# Mutating a nanobody against a bacterial MepB domain protein

Our target was a bacterial MepB domain containing protein: MSPTLERIQTKLYGPSGLILSHYENEKEGRIYEACQFYLNEARIICRTAKITPKKIGQFVTFWNRNSVGVTQPFSYADAFDFYVINVAKGEQLGQFVIPKTVGISKGLIATDSKAGKRGFRVYPPWDCPTSNQAKRTQLWQLNYFIPVAEVVDTELVNALYS

The starting nanobody, numbered sequentially along its chain, was: EVQLVESGGGLVQPGGSLTLSCAASGSISDIFFMAWYRQAPGKKRELVAGITFDGYTDYADSVKGRFTISRDNAKNSVYLQMNSLRAEDTAVYYCAVELEDDDLPEHWGQGTLVTVSS

Here is the predicted structure of the unmutated complex.
């Protein structure tokens, strides 16, 4: 388990009564620390986003391979409940908790009529995007953001993971 | 506005090689996925090869081992090296990209013709 996720387990999950189990590193996507696990009964697809030098925000990928080995976004038919994205910048640490239904409505997760996305940017509160598109994206993403600080709002954590 | 410019198509004998190039320009976001599709007369457009920003590749079974996709992120360019060409590779080849722009996820080039004929 990555140091980032160990810190999140200690600071967020433990105090909030969320039990991490069935932890599994993914074979691909290691630069995004790709893994899957359960929090109680919720199934989690987890990534750590990366800061890229030319653009504000952090980049992350979510994809698997179909039965013939071709990459694809995760789909509504895949068995999971949340996209979870760890973000860090200097001493700042946080987590986006995106329900599958929100990922579908925002076009991140594939359906029969929509292709989904293999990758996208996330904008934690410490990033200040300048384009109108990125500002709109940050606006909805921050509804699903948990800061990881000395004092953690366990009611928020449980609300977002419910 | 995004513009995709394909090049490198042409007439080639069976067993020959070609390199296709595609450069993206204009007001562009980061490009997550770059791909080549092809469409033969009377057939649906099909994925030939794709490449993610961090270098993971896809290939259609019919081209695996013969074609190689690569990208240059600094130039926003994608390349398709096509070796051991066969008559069934004859098609119009299209460059496609997926951007971080939530409003316009896919963009397509106008296509470049590849003809494999003896």
């Amino acid at each position: 388990m990555s140091p980032t996720l160990e810190r999140i387990q200690t600071k967020l999950y433990g105090p909030s009564g969320l039990i991490l189990s069935h932890y599994e590193n993914e074979k691909e996507g290691r630069i995004y620390e790709a893994c899957q696990f359960y929090l109680n009964e919720a199934r989690i697809i987890c990534r750590t986003a990366k800061i890229t030098p030319k653009k504000i925000g952090q980049f992350v990928t979510f994809w698997n391979r179909n039965s013939v080995g071709v990459t694809q976004p995760f789909s509504y038919a895949d068995a999971f409940d949340f996209y979870v994205i760890n973000v860090a910048k200097g001493e700042q640490l946080g987590q986006f908790v995106i329900p599958k239904t929100v990922g579908i409505s925002k076009g991140l997760i594939a359906t029969d009529s929509k292709a989904g996305k293999r990758g996208f940017r996330v904008y934690p509160p410490w990033d200040c995007p300048t384009s109108n598109q990125a500002k709109r994206t940050q606006l909805w993403q921050l509804n699903y953001f948990i800061p990881v600080a000395e004092v953690v709002d366990t009611e928020l954590v449980n609300a977002l993971y419910s | 506005e995004v513009q995709l410019v394909e090049s490198g198509g042409g007439l080639v004998q069976p067993g020959g090689s070609l390199t296709l190039s595609c450069a993206a320009s204009g007001s562009i976001s980061d490009i997550f996925f770059m791909a080549w599709y092809r469409q033969a007369p009377g057939k649906k457009r099909e994925l030939v090869a794709g490449i993610t920003f961090d270098g993971y590749t896809d290939y259609a079974d019919s081209v695996k081992g013969r074609f190689t996709i690569s990208r240059d992120n600094a130039k926003n360019s994608v390349y398709l090296q096509m070796n051991s060409l066969r008559a069934e590779d004859t098609a119009v080849y299209y460059c496609a990209v997926e951007l971080e722009d939530d409003d316009l996820p896919e963009h397509w080039g106008q296509g470049t013709l590849v003809t494999v004929s003896s």

All structures and binding effects here were computed, and it would take experiments to confirm them.

## F33L

F33L, in the binder's CDR1, was evaluated for its effect on binding, and the prediction was unfavorable. Leucine kept the position hydrophobic but removed the aromatic ring. Neither this design nor the starting nanobody could be placed reliably on the target, so contacts offered no explanation. The starting sequence remained the parent, our best design so far.

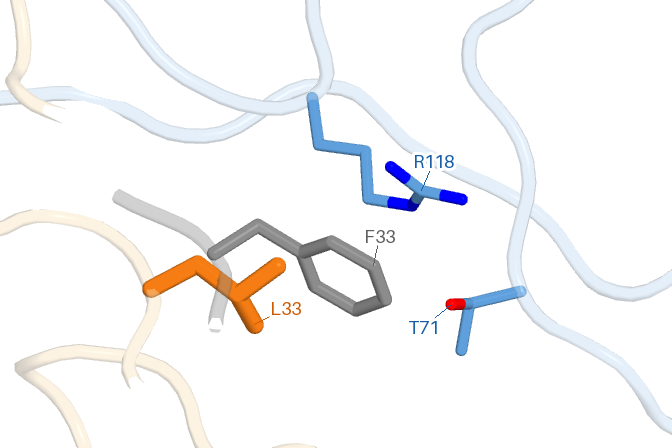
F33L is shown with the old side chain in gray, the new one in orange, and target residues T71 and R118 in blue. These views use one predicted model apiece and draw its polar contacts as dashes; the description keeps to bonds found in a majority of the models.

## D30Q

With D30Q, the binder was expected to bind less tightly. This mutation exchanged a negative charge in CDR1 for a longer, neutral amide. Again there was no dependable pose to interpret, and the parent kept D30.

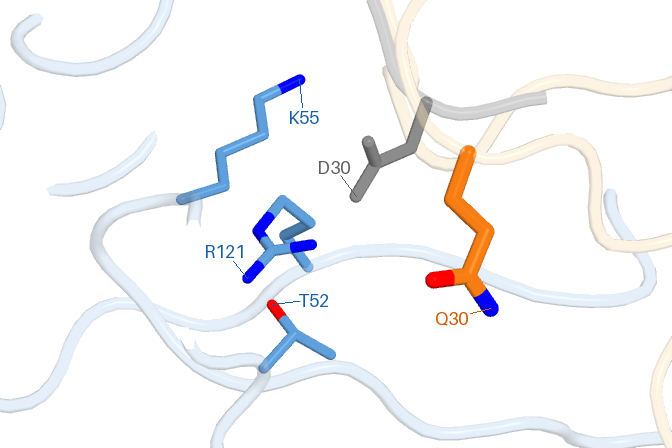
D30Q is shown with target residues T52, K55 and R121.

## F32L

Introducing F32L gave a large improvement in predicted binding. The nanobody now settled into a defined pose, with L32 of CDR1 resting against target residues F59, K117 and G119. A smaller, branched hydrophobic side chain may have fitted this patch where a rigid ring could not. This design became the parent.

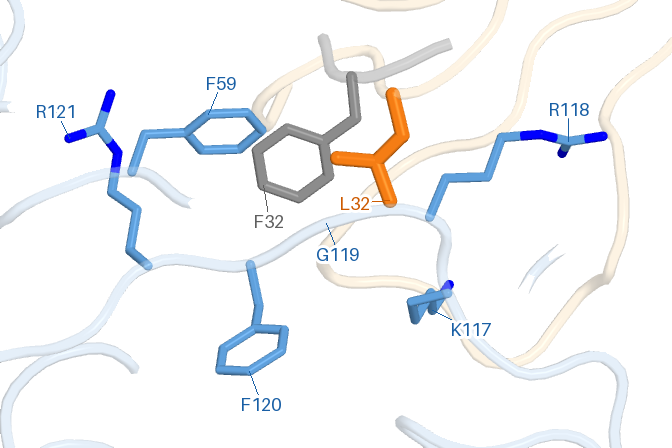
F32L is shown with target F59 and the stretch from K117 to R121.

## L99E

L99E, in CDR3, was likely a major setback for binding. The parent's L99 made a hydrogen bond from its backbone to target K117, and with glutamate there was no longer a reliable pose. Glutamate has the same backbone, so that contact alone did not explain the loss. The leucine stayed.

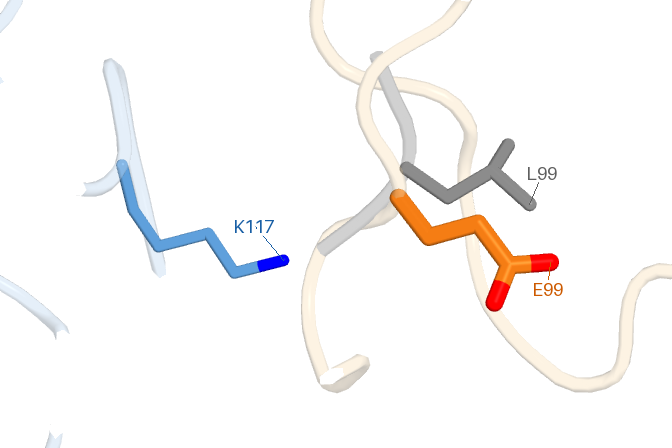
L99E is shown with target K117.

## F33I and L104R

In the variant with F33I and L104R, the modelled interaction was greatly weakened. Binder F33 had lain against target R118, while L104 in CDR3 only grazed target K117. The variant had no trustworthy pose. Losing the ring could have mattered, as could placing a positive charge near a lysine, but the two effects could not be separated. Neither mutation was kept.

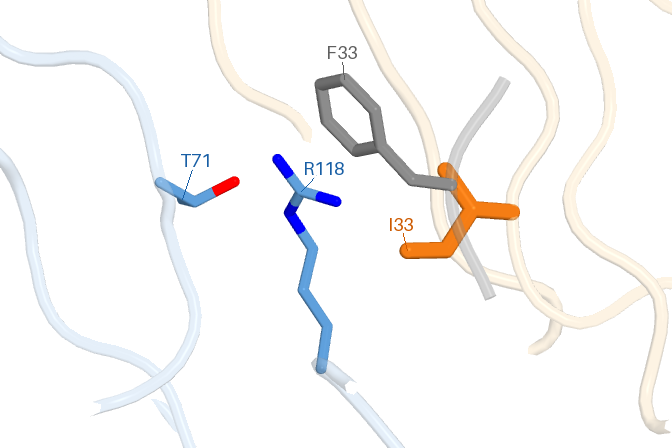
F33I is shown with target residues T71 and R118.

## L32Q

For L32Q, the computed effect on binding was unfavorable. Glutamine still touched target K117 and G119, and it added hydrogen bonds to the backbone of R118 and G119. However, the packing against target F59 disappeared, as did the hydrogen bond from binder E98 to the R118 backbone. The new polar contacts apparently did not repay those losses, and the parent kept L32.

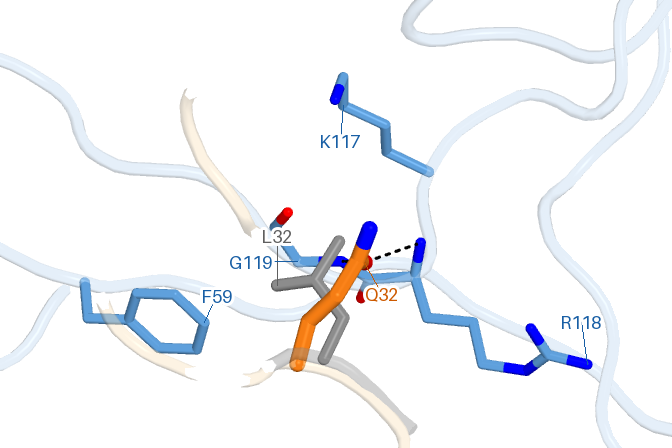
L32Q is shown with target residues F59, K117, R118 and G119.

## Y56M and D58N

The CDR2 pair Y56M and D58N was evaluated next, and the prediction was unfavorable. Methionine retained tyrosine's contacts with target E28 and W63 but lost both the packing and the backbone hydrogen bond at G29. Asparagine still touched target V70 and hydrogen bonded to T71, but the salt bridge to target R65 became a hydrogen bond. Either loss could have been responsible, and both mutations were dropped.

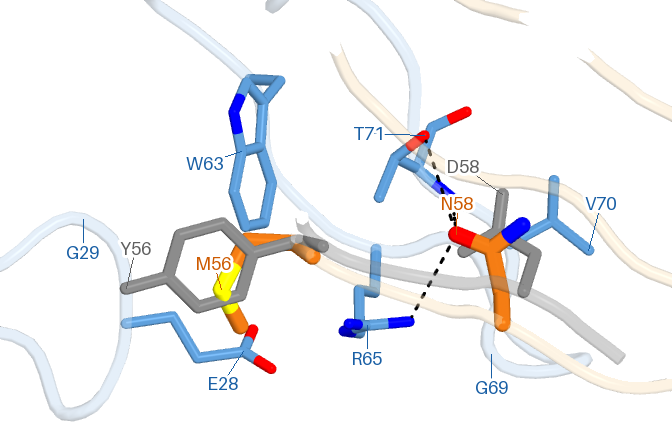
Y56M and D58N are shown with target residues including E28, G29, W63, R65 and T71.

## D101A and D102I

With D101A and D102I in CDR3, the binder was expected to bind more tightly. D101 had leaned on target Q133, whereas alanine just brushed target K117. D102 had hydrogen bonded through its backbone to K117, whereas isoleucine packed against target G107.

The gain may have come from that new packing, or from thinning out a crowded run of negative charges in the loop. Neither mutation could take the credit alone, and both entered the new parent.

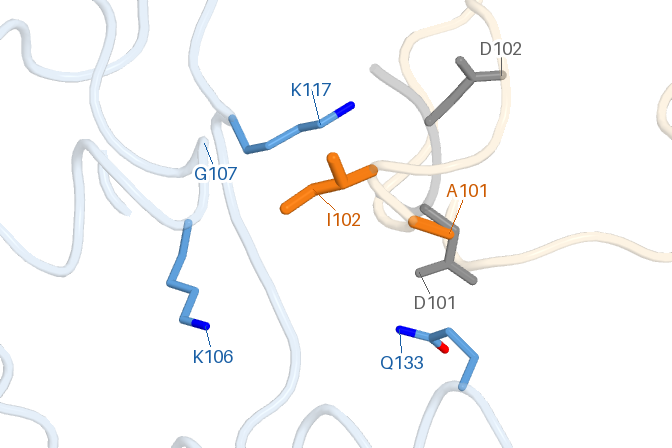
D101A and D102I are shown with target residues K106, G107, K117 and Q133.

## E98D

Introducing E98D brought a steep decline in predicted binding. E98, in CDR3, had held target R118 through packing, a salt bridge and a hydrogen bond to its backbone. Aspartate made no lasting contact, and the pose shifted, with binder D30 leaving its salt bridges to target K55 and R121 for contacts with P53 and K54.

The charge was unchanged, so the likely problem was reach, aspartate being one methylene shorter. The parent kept E98.

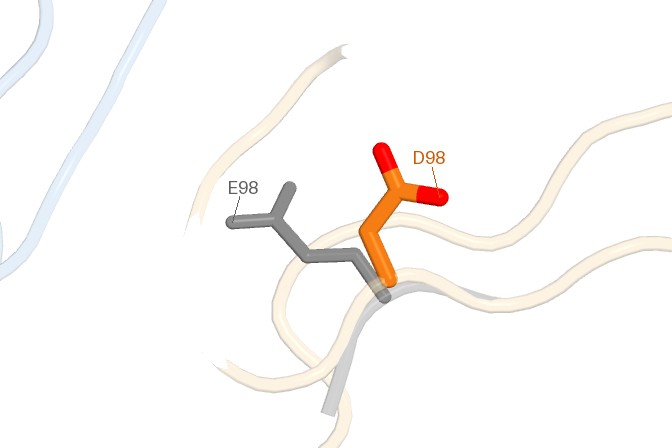
E98D is shown with the old binder laid onto the new pose and no target residue close enough to draw.

## F33Y

F33Y was likely an improvement in binding. Tyrosine lay against target R118 just as phenylalanine had, and the new contacts appeared elsewhere: the backbone of binder I28 hydrogen bonded to target K55, and binder I102 packed against target K117. The added hydroxyl had no evident partner, so it may have acted indirectly, by adjusting how the loops sat. This design became the parent.

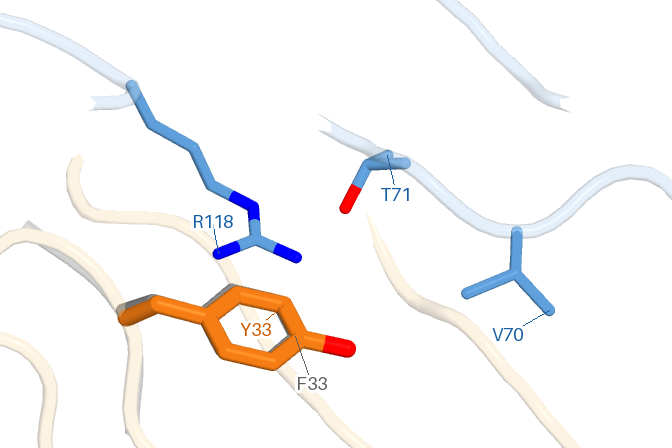
F33Y is shown with target residues V70, T71 and R118.

## D54I

In the D54I variant, the predicted interaction was severely weakened. D54, in CDR2, had rested against target Y32, and with isoleucine the nanobody had no dependable placement. That one contact hardly explained so large an effect. Aspartate often supports tight turns that suit isoleucine poorly, so the loop's shape may have suffered. D54 stayed.

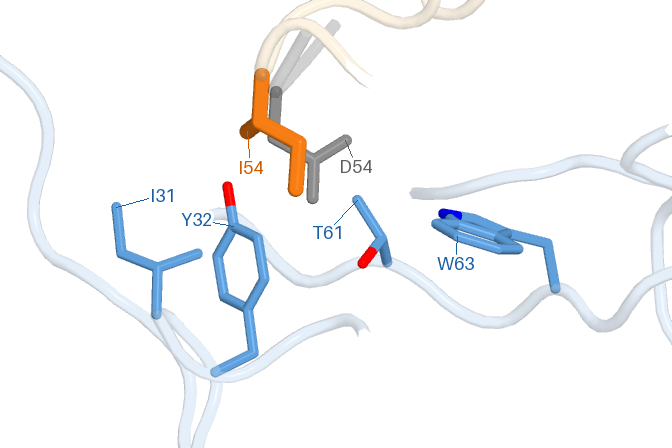
D54I is shown laid onto the earlier design's pose, with target residues I31, Y32, T61 and W63.

## Y56S and I102D

For Y56S with I102D, the estimated effect on binding was unfavorable. Serine still touched target W63 but no longer reached E28 or the G29 backbone. Restoring aspartate at binder position 102 exchanged packing against target G107 and K117 for a backbone hydrogen bond to K117, while another such bond passed from binder A101 to E100. Both mutated sites lost packing, so either could have contributed, and the parent was unchanged.

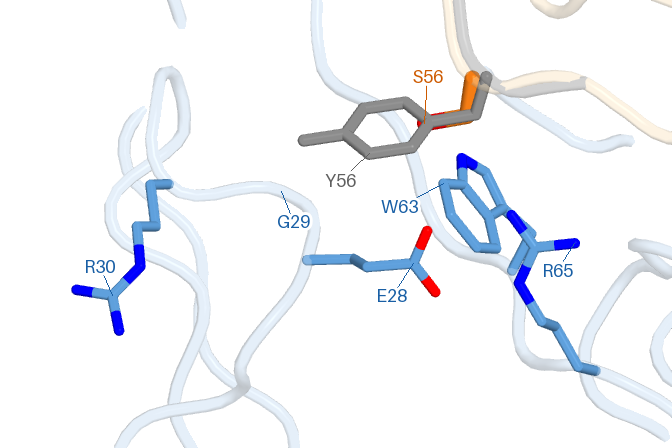
Y56S is shown with target residues E28, G29, R30, W63 and R65.

## Y33Q

Y33Q was evaluated for its effect on binding, and the prediction was strongly unfavorable. Glutamine stayed against target R118 and even formed a hydrogen bond with it. Elsewhere, though, binder I28 lost its bond to target K55, and binder T52 lost contact with target T71. Aromatic rings pair well with arginine's flat, charged end, and this ring may also have steadied the surrounding interface. The parent kept Y33.

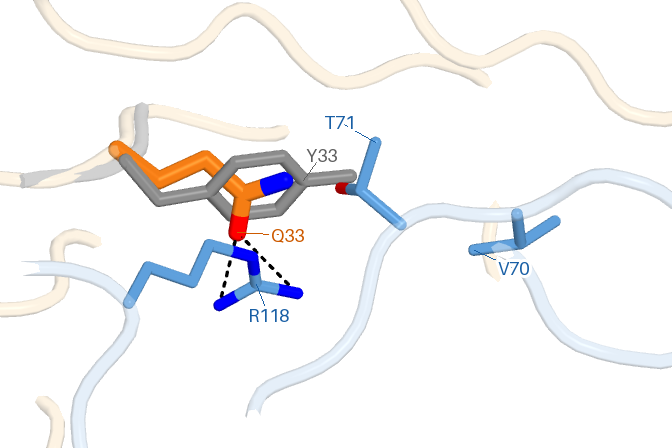
Y33Q is shown with target residues V70, T71 and R118.

## L32E and D58T

With L32E and D58T, the binder was expected to bind far less tightly, and it adopted a different pose. Glutamate gave up leucine's contacts with target F59, K117 and G119 and formed a salt bridge with target K55. Threonine found no stable partner, whereas D58 had engaged target R65, V70 and T71. Two apparent anchors went at once, so the blame could not be divided. Neither mutation was carried forward.

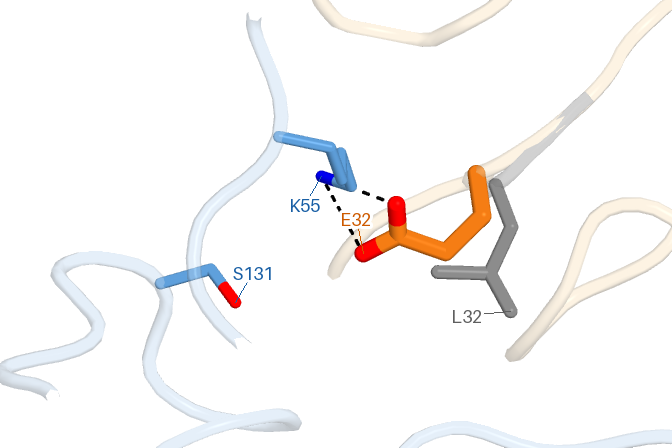
L32E is shown with the old binder laid onto the new pose, alongside target K55 and S131.

## D54M and E100W

Introducing D54M and E100W produced a sharp decline in computed binding, with no reliable pose. In the parent, D54 touched target Y32, while E100 packed against target F120 and R121 and hydrogen bonded to the R121 backbone. Tryptophan may have been too bulky there, but D54I had already suggested that a hydrophobic residue at position 54 could be damaging by itself. Both mutations were discarded.

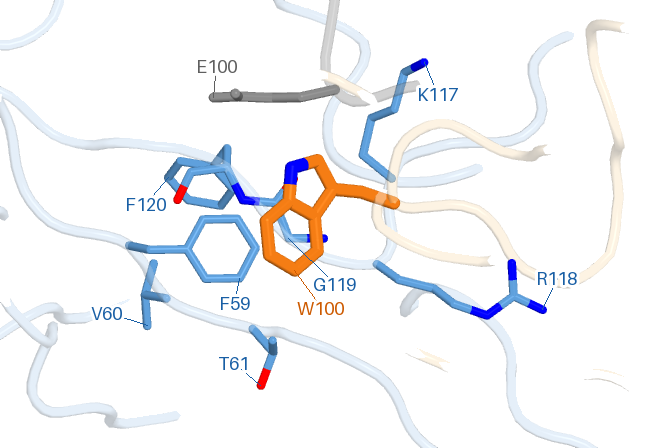
E100W is shown laid onto the earlier design's pose, with target residues including F59, T61, R118 and F120.

## Y56R

Y56R was likely a wash for binding. Arginine preserved the packing against target W63 and formed a salt bridge with E28, but it lost the bond to the G29 backbone and brought its positive charge close to target R65.

Elsewhere, binder E98 and E100 gained contacts, including a salt bridge from E100 to target K55, while binder I28, D30 and L32 lost some. The gains and losses seemed to cancel, and the parent kept Y56.

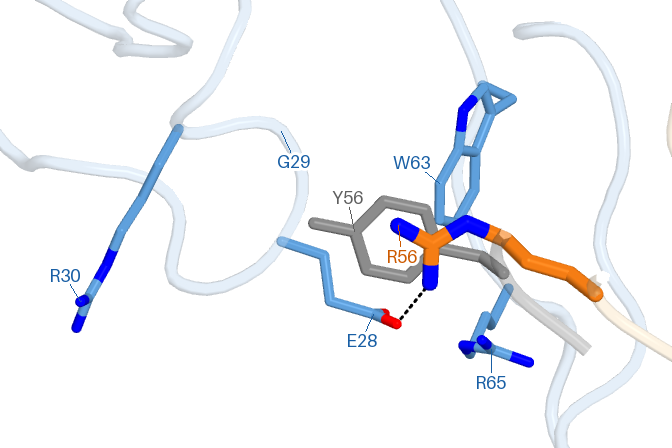
Y56R is shown with target residues E28, G29, R30, W63 and R65.

## F32L, F33Y, D101A and D102I together

The best design overall carried these four mutations. It had a well-defined modelled interface and was predicted to bind far better than the starting nanobody.

Its sequence was: EVQLVESGGGLVQPGGSLTLSCAASGSISDILYMAWYRQAPGKKRELVAGITFDGYTDYADSVKGRFTISRDNAKNSVYLQMNSLRAEDTAVYYCAVELEAIDLPEHWGQGTLVTVSS

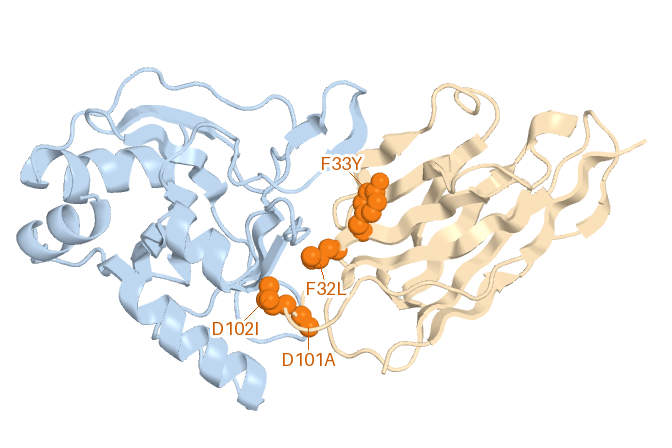
The whole final complex is shown with the target in pale blue, the binder in pale orange, and the side chains that differ from the start as orange spheres.

So what did this target want from a binder? In CDR1, the predictions favored a compact hydrophobic leucine at position 32, against target F59, K117 and G119, and an aromatic ring at 33, preferably tyrosine, against target R118. Beside them, binder D30 paired with target K55 and R121.

In CDR3, they favored a glutamate at 98, long enough to reach target R118. The best design also retained L99 and E100 along the target stretch from K117 to R121. Alanine and isoleucine at 101 and 102, taken as a pair, were preferred to two aspartates.

In CDR2, they favored aspartate at 54 and a large side chain at 56, either tyrosine or arginine, that could lie against target W63 and make a polar contact nearby. Binder D58 linked target R65, V70 and T71, although it was only ever changed alongside another residue.

The predictions argued against shortening binder E98, putting an acid at 99, making 54 hydrophobic, removing the ring at 33, or placing phenylalanine or a polar residue at 32. At both 32 and 33, they favored a side chain that packed well over one that added hydrogen bonds.